# Side-chain substitutions in a minibinder against a DUF1320 domain-containing protein

The site on this DUF1320 domain-containing protein from Planctomycetota posed a mixed chemical problem. Leucine, alanine and tryptophan side chains lay among arginines and glutamates, so a partner had to cover nonpolar surface while accommodating both kinds of charge and the exposed backbone of a strand. All structures and binding effects described here were inferred by computation, and none was measured.

Target sequence: MSYATHADLEGRLGTAAYVQLTDDVGSGVADVDKASVALREAEGEVNSFLGRRYAVPVDAGGQEALAALLRAVTLDIAEYRLHARRLLVPDAVTRKREAALAWLRRVASGEAVLPAVRELPRNAAEGIGAGIIGPERIMSREELEGL

Starting 68-residue binder: GTITVFVDVALVKDNEPEFSPIEKTFPNDSKAKAQIKAELDEIEKEAKEEAKRKGAELAYQVGIRVHN

A model of the two together, with the target as the first chain:
Amino acid sequence: MSYATHADLEGRLGTAAYVQLTDDVGSGVADVDKASVALREAEGEVNSFLGRRYAVPVDAGGQEALAALLRAVTLDIAEYRLHARRLLVPDAVTRKREAALAWLRRVASGEAVLPAVRELPRNAAEGIGAGIIGPERIMSREELEGL
Amino acid sequence: GTITVFVDVALVKDNEPEFSPIEKTFPNDSKAKAQIKAELDEIEKEAKEEAKRKGAELAYQVGIRVHN
């Protein structure tokens, strides 16, 4: 796991909820394996969006803010997944997941370009065609300044 | 034609993100580059000030889409 740890997830939930949402057998202690699955699945979902434009997992490269954002987004999704196992998801948890997914969609579409992270090469045929005023051109702030 | 600028301002505190996406559209004319730069500089300035006030990490992303 590269974006968030099970300790991060416990810190997000608080210990009582961390136990409640993972302890399927009623042992009275947290089941770290269930937490690890939720985090791996959350990371997989995050990477399914980021991977449309970047090599995954994304290496924040010492950018503390980007690392913090990836961690926070991953935790929002993992928290949702733990609650979903229990049938009822609190509204606040749902709204956090929706905001996280909305951000991931903006990254995938190029509306949010990750700074100083190398993008994957685009398909050469994508958005090019005779007689078409070309597809929407997506660029970074630096690319605009070079125009 | 037009140019649409997307700015995604994310403030992260205590591993909780707060997103403030901004979308603005400009005519694609000779003044567009300067207008967009000025707008981006102001947004960044305000975002940095807000992050400082809240004690948050500031992560922001800019995307620009040109429509012909």
């Amino acid at each position: 796991m590269s974006y968030a740890t099970h300790a991060d997830l416990e810190g997000r939930l608080g210990t009582a909820a961390y136990v409640q949402l993972t302890d399927d057998v009623g042992s009275g202690v947290a089941d770290v394996d269930k937490a690890s699955v939720a985090l791996r699945e959350a990371e997989g979902e995050v990477n399914s969006f980021l991977g449309r434009r970047y090599a995954v997992p994304v290496d924040a490269g010492g950018q503390e803010a980007l690392a913090a954002l990836l961690r926070a987004v991953t935790l929002d999704i993992a928290e949702y997944r733990l609650h979903a196992r229990r049938l009822l998801v609190p509204d606040a948890v749902t709204r956090k997941r929706e905001a996280a997914l909305a951000w991931l969609r903006r990254v995938a579409s190029g509306e949010a370009v990750l700074p100083a992270v190398r993008e994957l090469p685009r398909n050469a045929a994508e958005g090019i065609g005779a007689g078409i005023i070309g597809p929407e051109r997506i660029m970074s702030r630096e690319e605009l300044e070079g125009l | 034609g037009t140019i649409t600028v997307f700015v995604d301002v994310a403030l992260v505190k205590d591993n909780e993100p707060e997103f403030s996406p901004i979308e603005k559209t400009f005519p694609n004319d000779s003044k567009a580059k300067a207008q967009i730069k000025a707008e981006l500089d102001e947004i960044e300035k305000e975002a940095k000030e807000e992050a400082k006030r809240k004690g948050a990490e500031l992560a922001y992303q800019v995307g620009i889409r040109v429509h012909n």

A script chose the substitutions. Each candidate was built from, and compared with, the incumbent, the best design up to that point. Substituted positions always belong to the binder.

## A10→G, E16→Q and L58→V

In the binder's first strand, A10 rested against target L69. In the second, E16 formed salt bridges with target R12 and K96 while lying near the like-charged D76. In the third, L58 grazed target A65. Upon these substitutions, the complex was predicted to form far less readily. No reliable binding geometry emerged, so lost charge pairing and a glycine-loosened strand remained only possible causes. The starting design was kept.

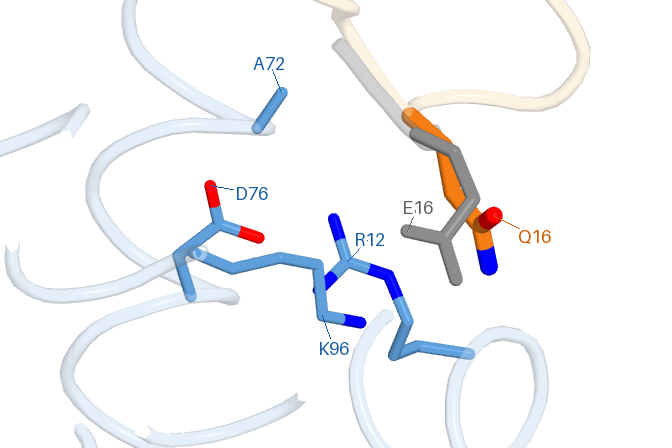
E16→Q with target R12, A72, D76 and K96, showing the old side chain in gray, the new one in orange and target residues in blue. Only one of the repeated predictions is pictured each time, with dashes for its possible hydrogen bonds; only those that persist from model to model count as bonds in the text.

## E16→Q and V62→G

Binder E16 bridged target R12 and K96, and V62, in the third strand, lay against target R141. The binder bearing both substitutions was predicted to stick far worse than the incumbent. Again it could not be placed with confidence. Both candidates with E16→Q had also introduced a glycine into a strand, so charge loss could not be separated from backbone flexibility.

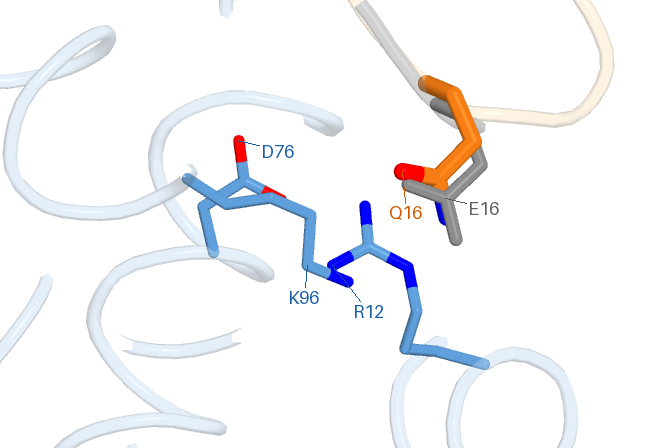
E16→Q with target R12, D76 and K96.

## K48→E and Q61→F

Helical K48 had no persistent partner, whereas Q61, in the third strand, hydrogen-bonded to target W103 and touched A112, V113 and L114. Due to this pair, the modelled interaction was severely undermined. F61 lost the hydrogen bond and the V113 contact but reached target L66, L69 and P115, while E48 stayed clear of the target. The added contacts did not explain the result, although the rigid ring may have fitted poorly.

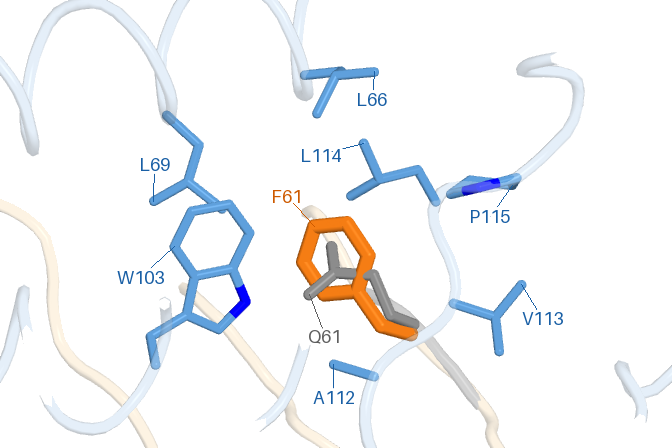
Q61→F with target L66, L69, W103 and A112 through P115.

## D8→L and V66→A

First-strand D8 formed a salt bridge with target R106, and third-strand V66 paired its backbone with target R137. Upon substitution, predicted complex formation became much less favorable. No dependable arrangement was found. Leucine could not replace the ion pair, and alanine favors strands less than valine does, so either might have been responsible.

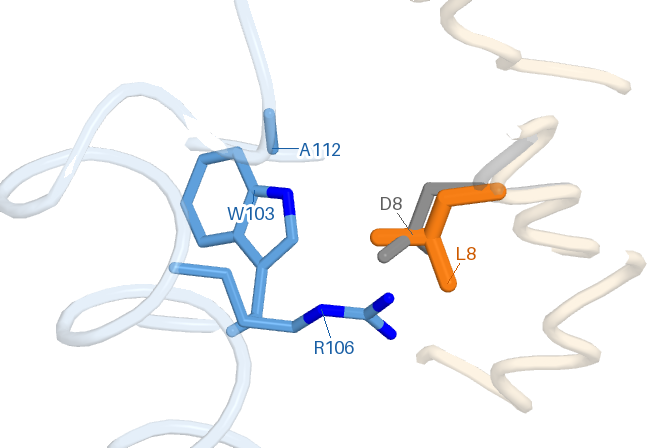
D8→L with target W103, R106 and A112.

## E16→V and E44→W

Both glutamates formed salt bridges, E16 with target R12 and K96, and helical E44 with target R141. The binder bearing these replacements was expected to adhere much worse than the incumbent. V16 merely touched R12, W44 found no lasting partner, and binder L40 and D41 also lost hold of R141. Removing charge complementarity in two places was the likely cause.

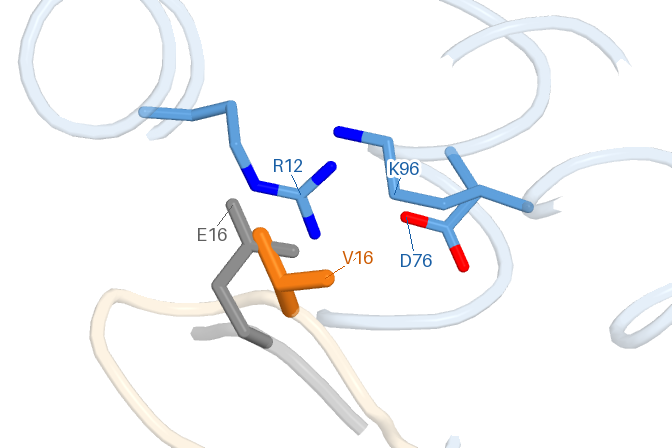
E16→V with target R12, D76 and K96.

## E57→L and Q61→L

In the third strand, E57 touched target A65 and lay near the like-charged E64, while Q61 hydrogen-bonded to target W103 beside A112 through L114. Due to the two leucines, the predicted interaction was reinforced. L57 lay against E64 and A65, and L61 gave up W103 but covered A112 through P115. Relief of repulsion and a nonpolar side chain more adaptable than phenylalanine were both plausible reasons, though neither was isolated. This candidate became the incumbent.

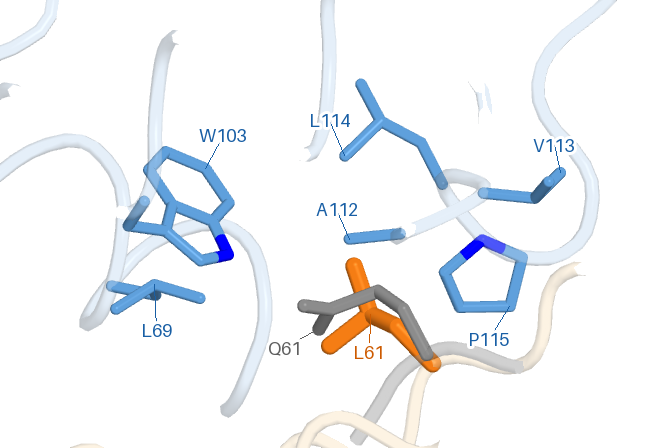
Q61→L with target L69, W103 and A112 through P115.

## F6→Q and L61→E

First-strand F6 leaned on target E111, and L61 covered target A112 through P115. Upon these substitutions, the modelled complex formed far less readily. Q6 still met E111, but E61 lost A112 and approached the like-charged target E142, and the backbone hydrogen bond between binder G63 and E111 disappeared. A carboxylate was probably ill suited to this nonpolar patch. The incumbent retained F6 and L61.

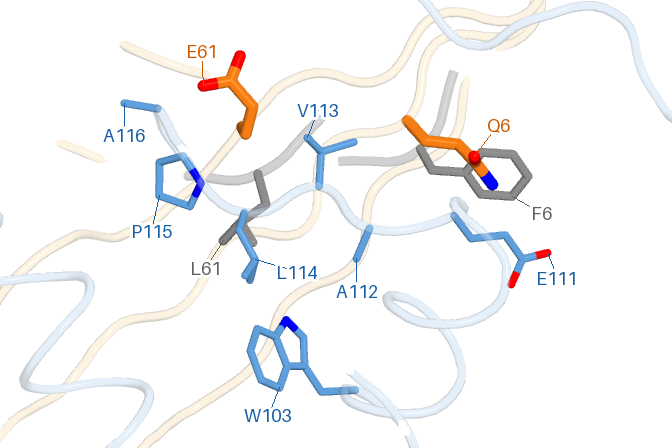
L61→E and F6→Q with target W103 and E111 through A116.

## Q35→E, A59→V and Y60→L

Helical Q35 had no regular partner. In the third strand, A59 only skimmed target A65 and L69, and Y60 skimmed target P115. The binder bearing all three substitutions was predicted to stick better than the incumbent. V59 settled against A65, L69 and P115, and binder L61 gained contact with target W103, while L60 remained marginal and E35 unengaged. Fuller filling by valine was the most evident explanation, but was not tested alone. All three were carried into the new incumbent.

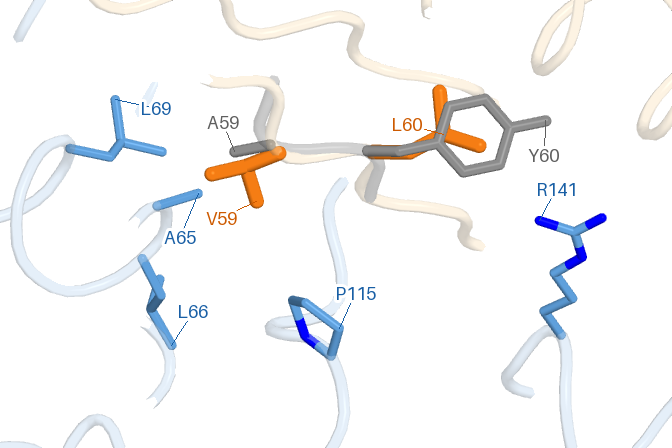
A59→V and Y60→L with target A65, L66, L69, P115 and R141.

## F6→M, N15→D and L60→V

Binder F6 touched target E111, and L60 brushed target P115 and R141. Loop residue N15 hydrogen-bonded to target R71 and, through a backbone bond, to R12, and touched L75. Due to these substitutions, the computed interaction was undermined. M6 still met E111, V60 brushed only P115, and D15 formed a salt bridge with R71, but binder E16 lost its close fit against R12. The new ion pair apparently did not offset the other changes, and the incumbent stood.

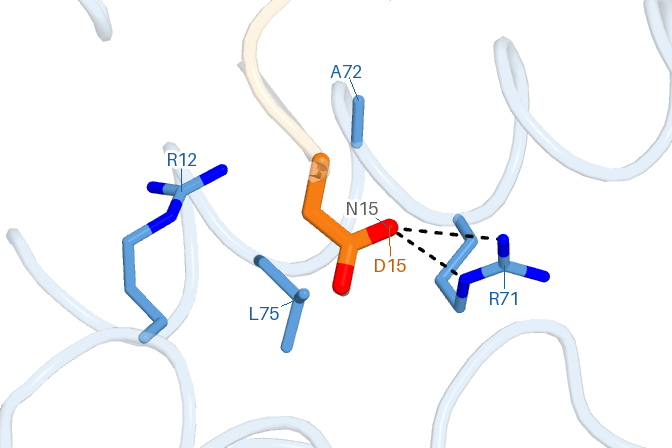
N15→D with target R12, R71, A72 and L75.

## D8→Q and F19→Y

Binder D8 paired with target R106, and second-strand F19 lay among target L69, A99 and W103. Upon substitution, the complex was expected to form less readily. Q8 touched W103, R106 and A112 without a salt bridge, and binder P21 lost R106. Y19 exchanged L69 for target V73 and A100. The missing ion pair was a plausible cause, although the ring had also shifted.

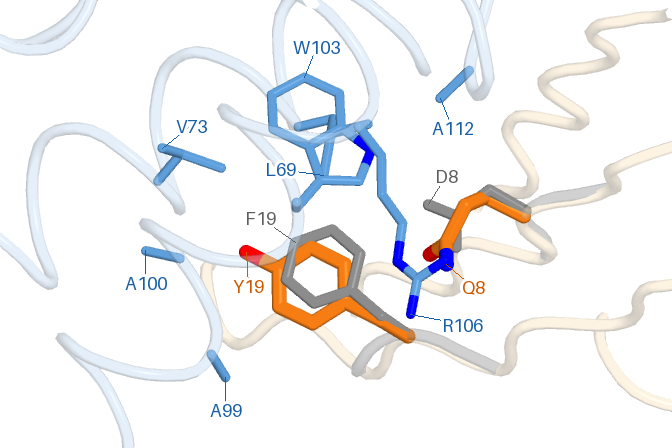
F19→Y and D8→Q with target L69, V73, A99, A100, W103, R106 and A112.

## V12→I, P21→L and V66→L

First-strand V12 touched target A68 and L69, second-strand P21 touched target R106, and V66 paired with the backbone of target R137. The binder bearing the larger residues stuck worse than the incumbent in the prediction. I12 and L21 kept the same partners, but L66 no longer held the target. Losing valine's β-branch may have loosened the strand pairing.

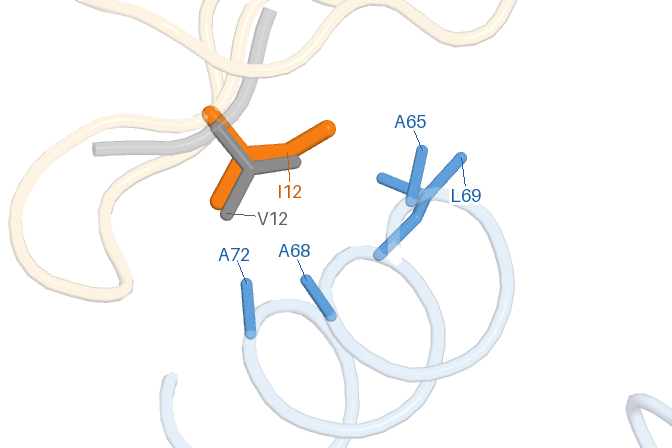
V12→I with target A65, A68, L69 and A72.

## F19→Y and N68→D

Binder F19 contacted target L69, A99 and W103, and the terminal N68 made a backbone hydrogen bond with target P135. With these substitutions, the predicted interaction was essentially undisturbed. Y19 again shifted toward target V73 and A100, and D68 let go of the target. Tyrosine thus appeared tolerable, pointing to D8→Q as the likelier liability in the earlier pair. Neither substitution was adopted.

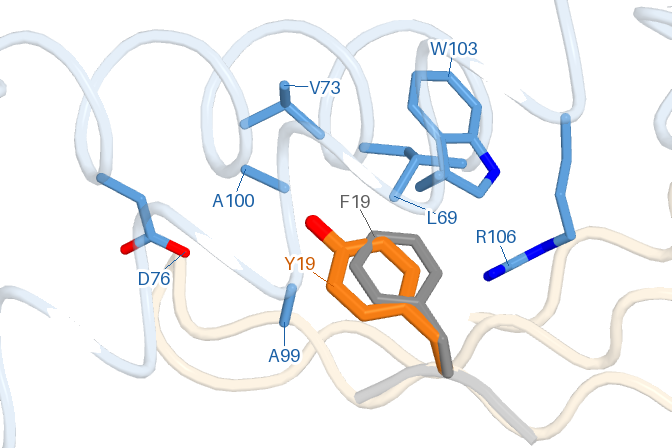
F19→Y with target L69, V73, D76, A99, A100, W103 and R106.

## P21→Q and R65→E

Binder P21 touched target R106. Third-strand R65 formed a salt bridge with target E111, hydrogen-bonded to the backbone of S109 and lay along E136 and I138. Upon substitution, the complex was predicted to form about as readily. Q21 kept R106, whereas E65 retained only I138. The polar contacts of R65 may have contributed little, or new contacts of binder D8 with target R106 and A112 may have compensated. The incumbent was unchanged.

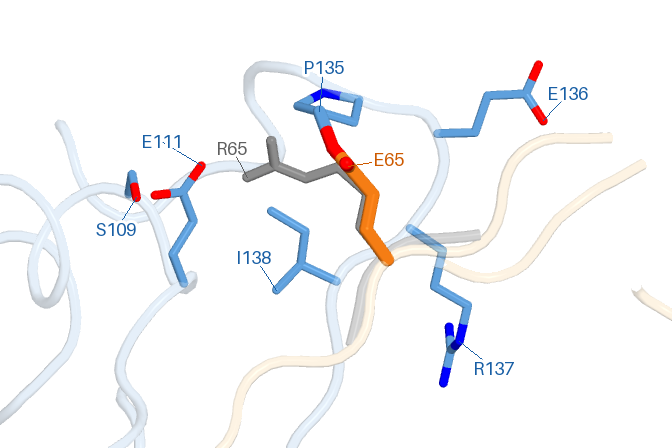
R65→E with target S109, E111 and P135 through I138.

## F19→H and L40→A

Binder F19 spanned target L69, A99 and W103, and helical L40 rested on target R141. The binder bearing the smaller residues was modelled as sticking worse than the incumbent. H19 kept only W103, and A40 fell out of contact. Binder D8 gained a hydrogen bond to W103, but G63 lost its backbone bond to target E111. Reduced nonpolar coverage was the probable cause.

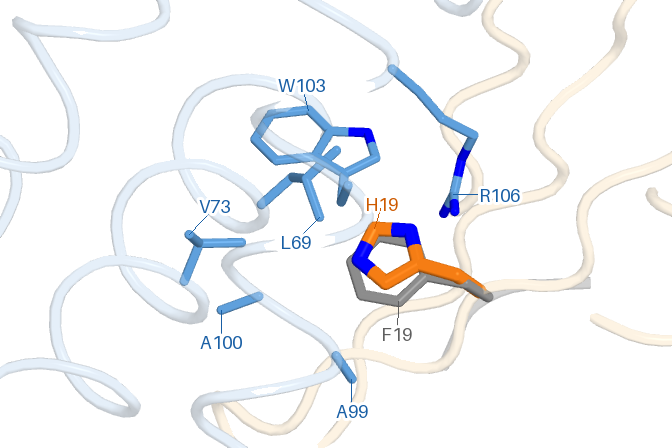
F19→H with target L69, V73, A99, A100, W103 and R106.

## F6→I and L58→H

Binder F6 lay against target E111, while L58 had only fleeting contact with target A65. Due to this pair, the predicted interaction was strongly undermined. No trustworthy placement resulted. These modest original contacts did not explain so large an effect, and disturbance of the binder's own fold remained a conjecture.

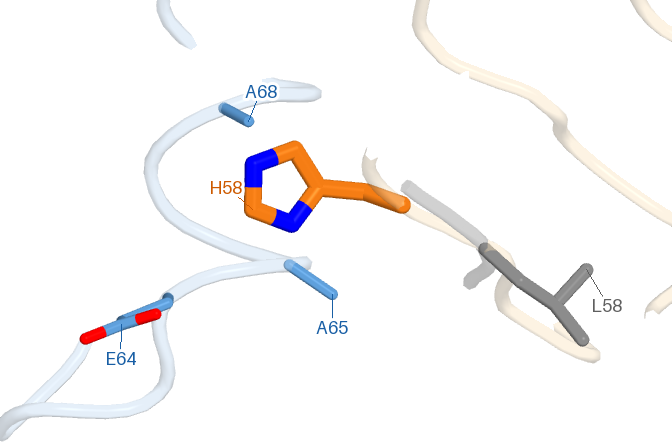
L58→H with target E64, A65 and A68.

## P17→E, V62→W and V66→Q

Second-strand P17 touched target A72 and D76, V62 touched target R141, and V66 paired with target R137. Upon these substitutions, the modelled complex formed less readily. W62 reached target L144 and made a backbone bond with V113, but Q66 disengaged. E17 sat near the like-charged D76, and neighboring binder E16 lost its salt bridge with target R12. Repulsion and a frayed strand end probably outweighed the new contacts.

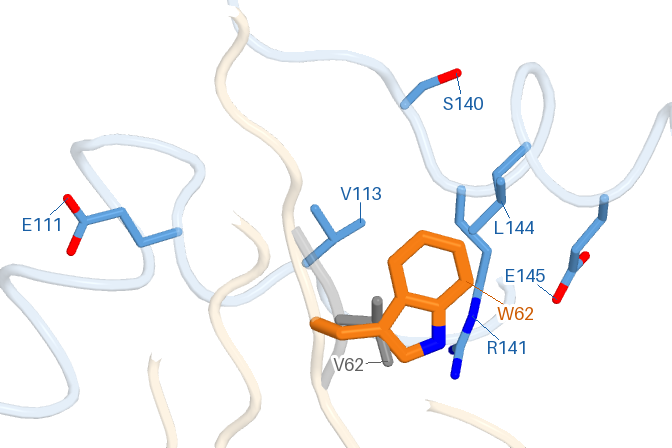
V62→W with target E111, V113, S140, R141, L144 and E145.

## The final design and the preferences of the site

The best design carried Q35→E, E57→L, A59→V, Y60→L and Q61→L. It was predicted to bind far better than the starting design, with a confidently modelled interface.

Final binder: GTITVFVDVALVKDNEPEFSPIEKTFPNDSKAKAEIKAELDEIEKEAKEEAKRKGALLVLLVGIRVHN

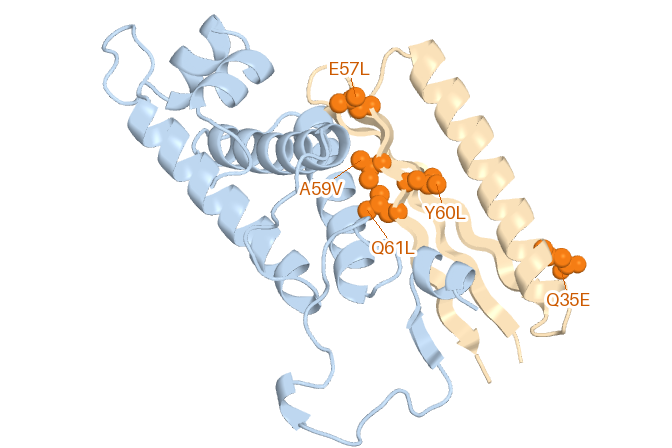
The final complex, with the target in pale blue, the binder in pale orange and side chains differing from the start as orange spheres.

The predictions favored medium-sized aliphatic side chains along the binder's third strand: L57 against target E64 and A65, V59 against A65, L69 and P115, and L61 against W103 and A112 through P115. They also favored a phenylalanine, or possibly a tyrosine, at binder position 19 beside target A99 and W103. Around this nonpolar center, they favored acidic partners for the target's basic residues: D8 for R106, E16 for R12 and K96, and D41 and E44 for R141. Backbone pairing from binder G63, I64 and V66 completed the interface, and every candidate that replaced V66 fared worse, whereas the charge of R65 appeared dispensable.

The predictions argued against phenylalanine or glutamate at binder position 61, new carboxylates near acidic target residues, glycine substitutions within strands, and replacing F6 or L58. Because substitutions always came in groups, each of these preferences remained an inference.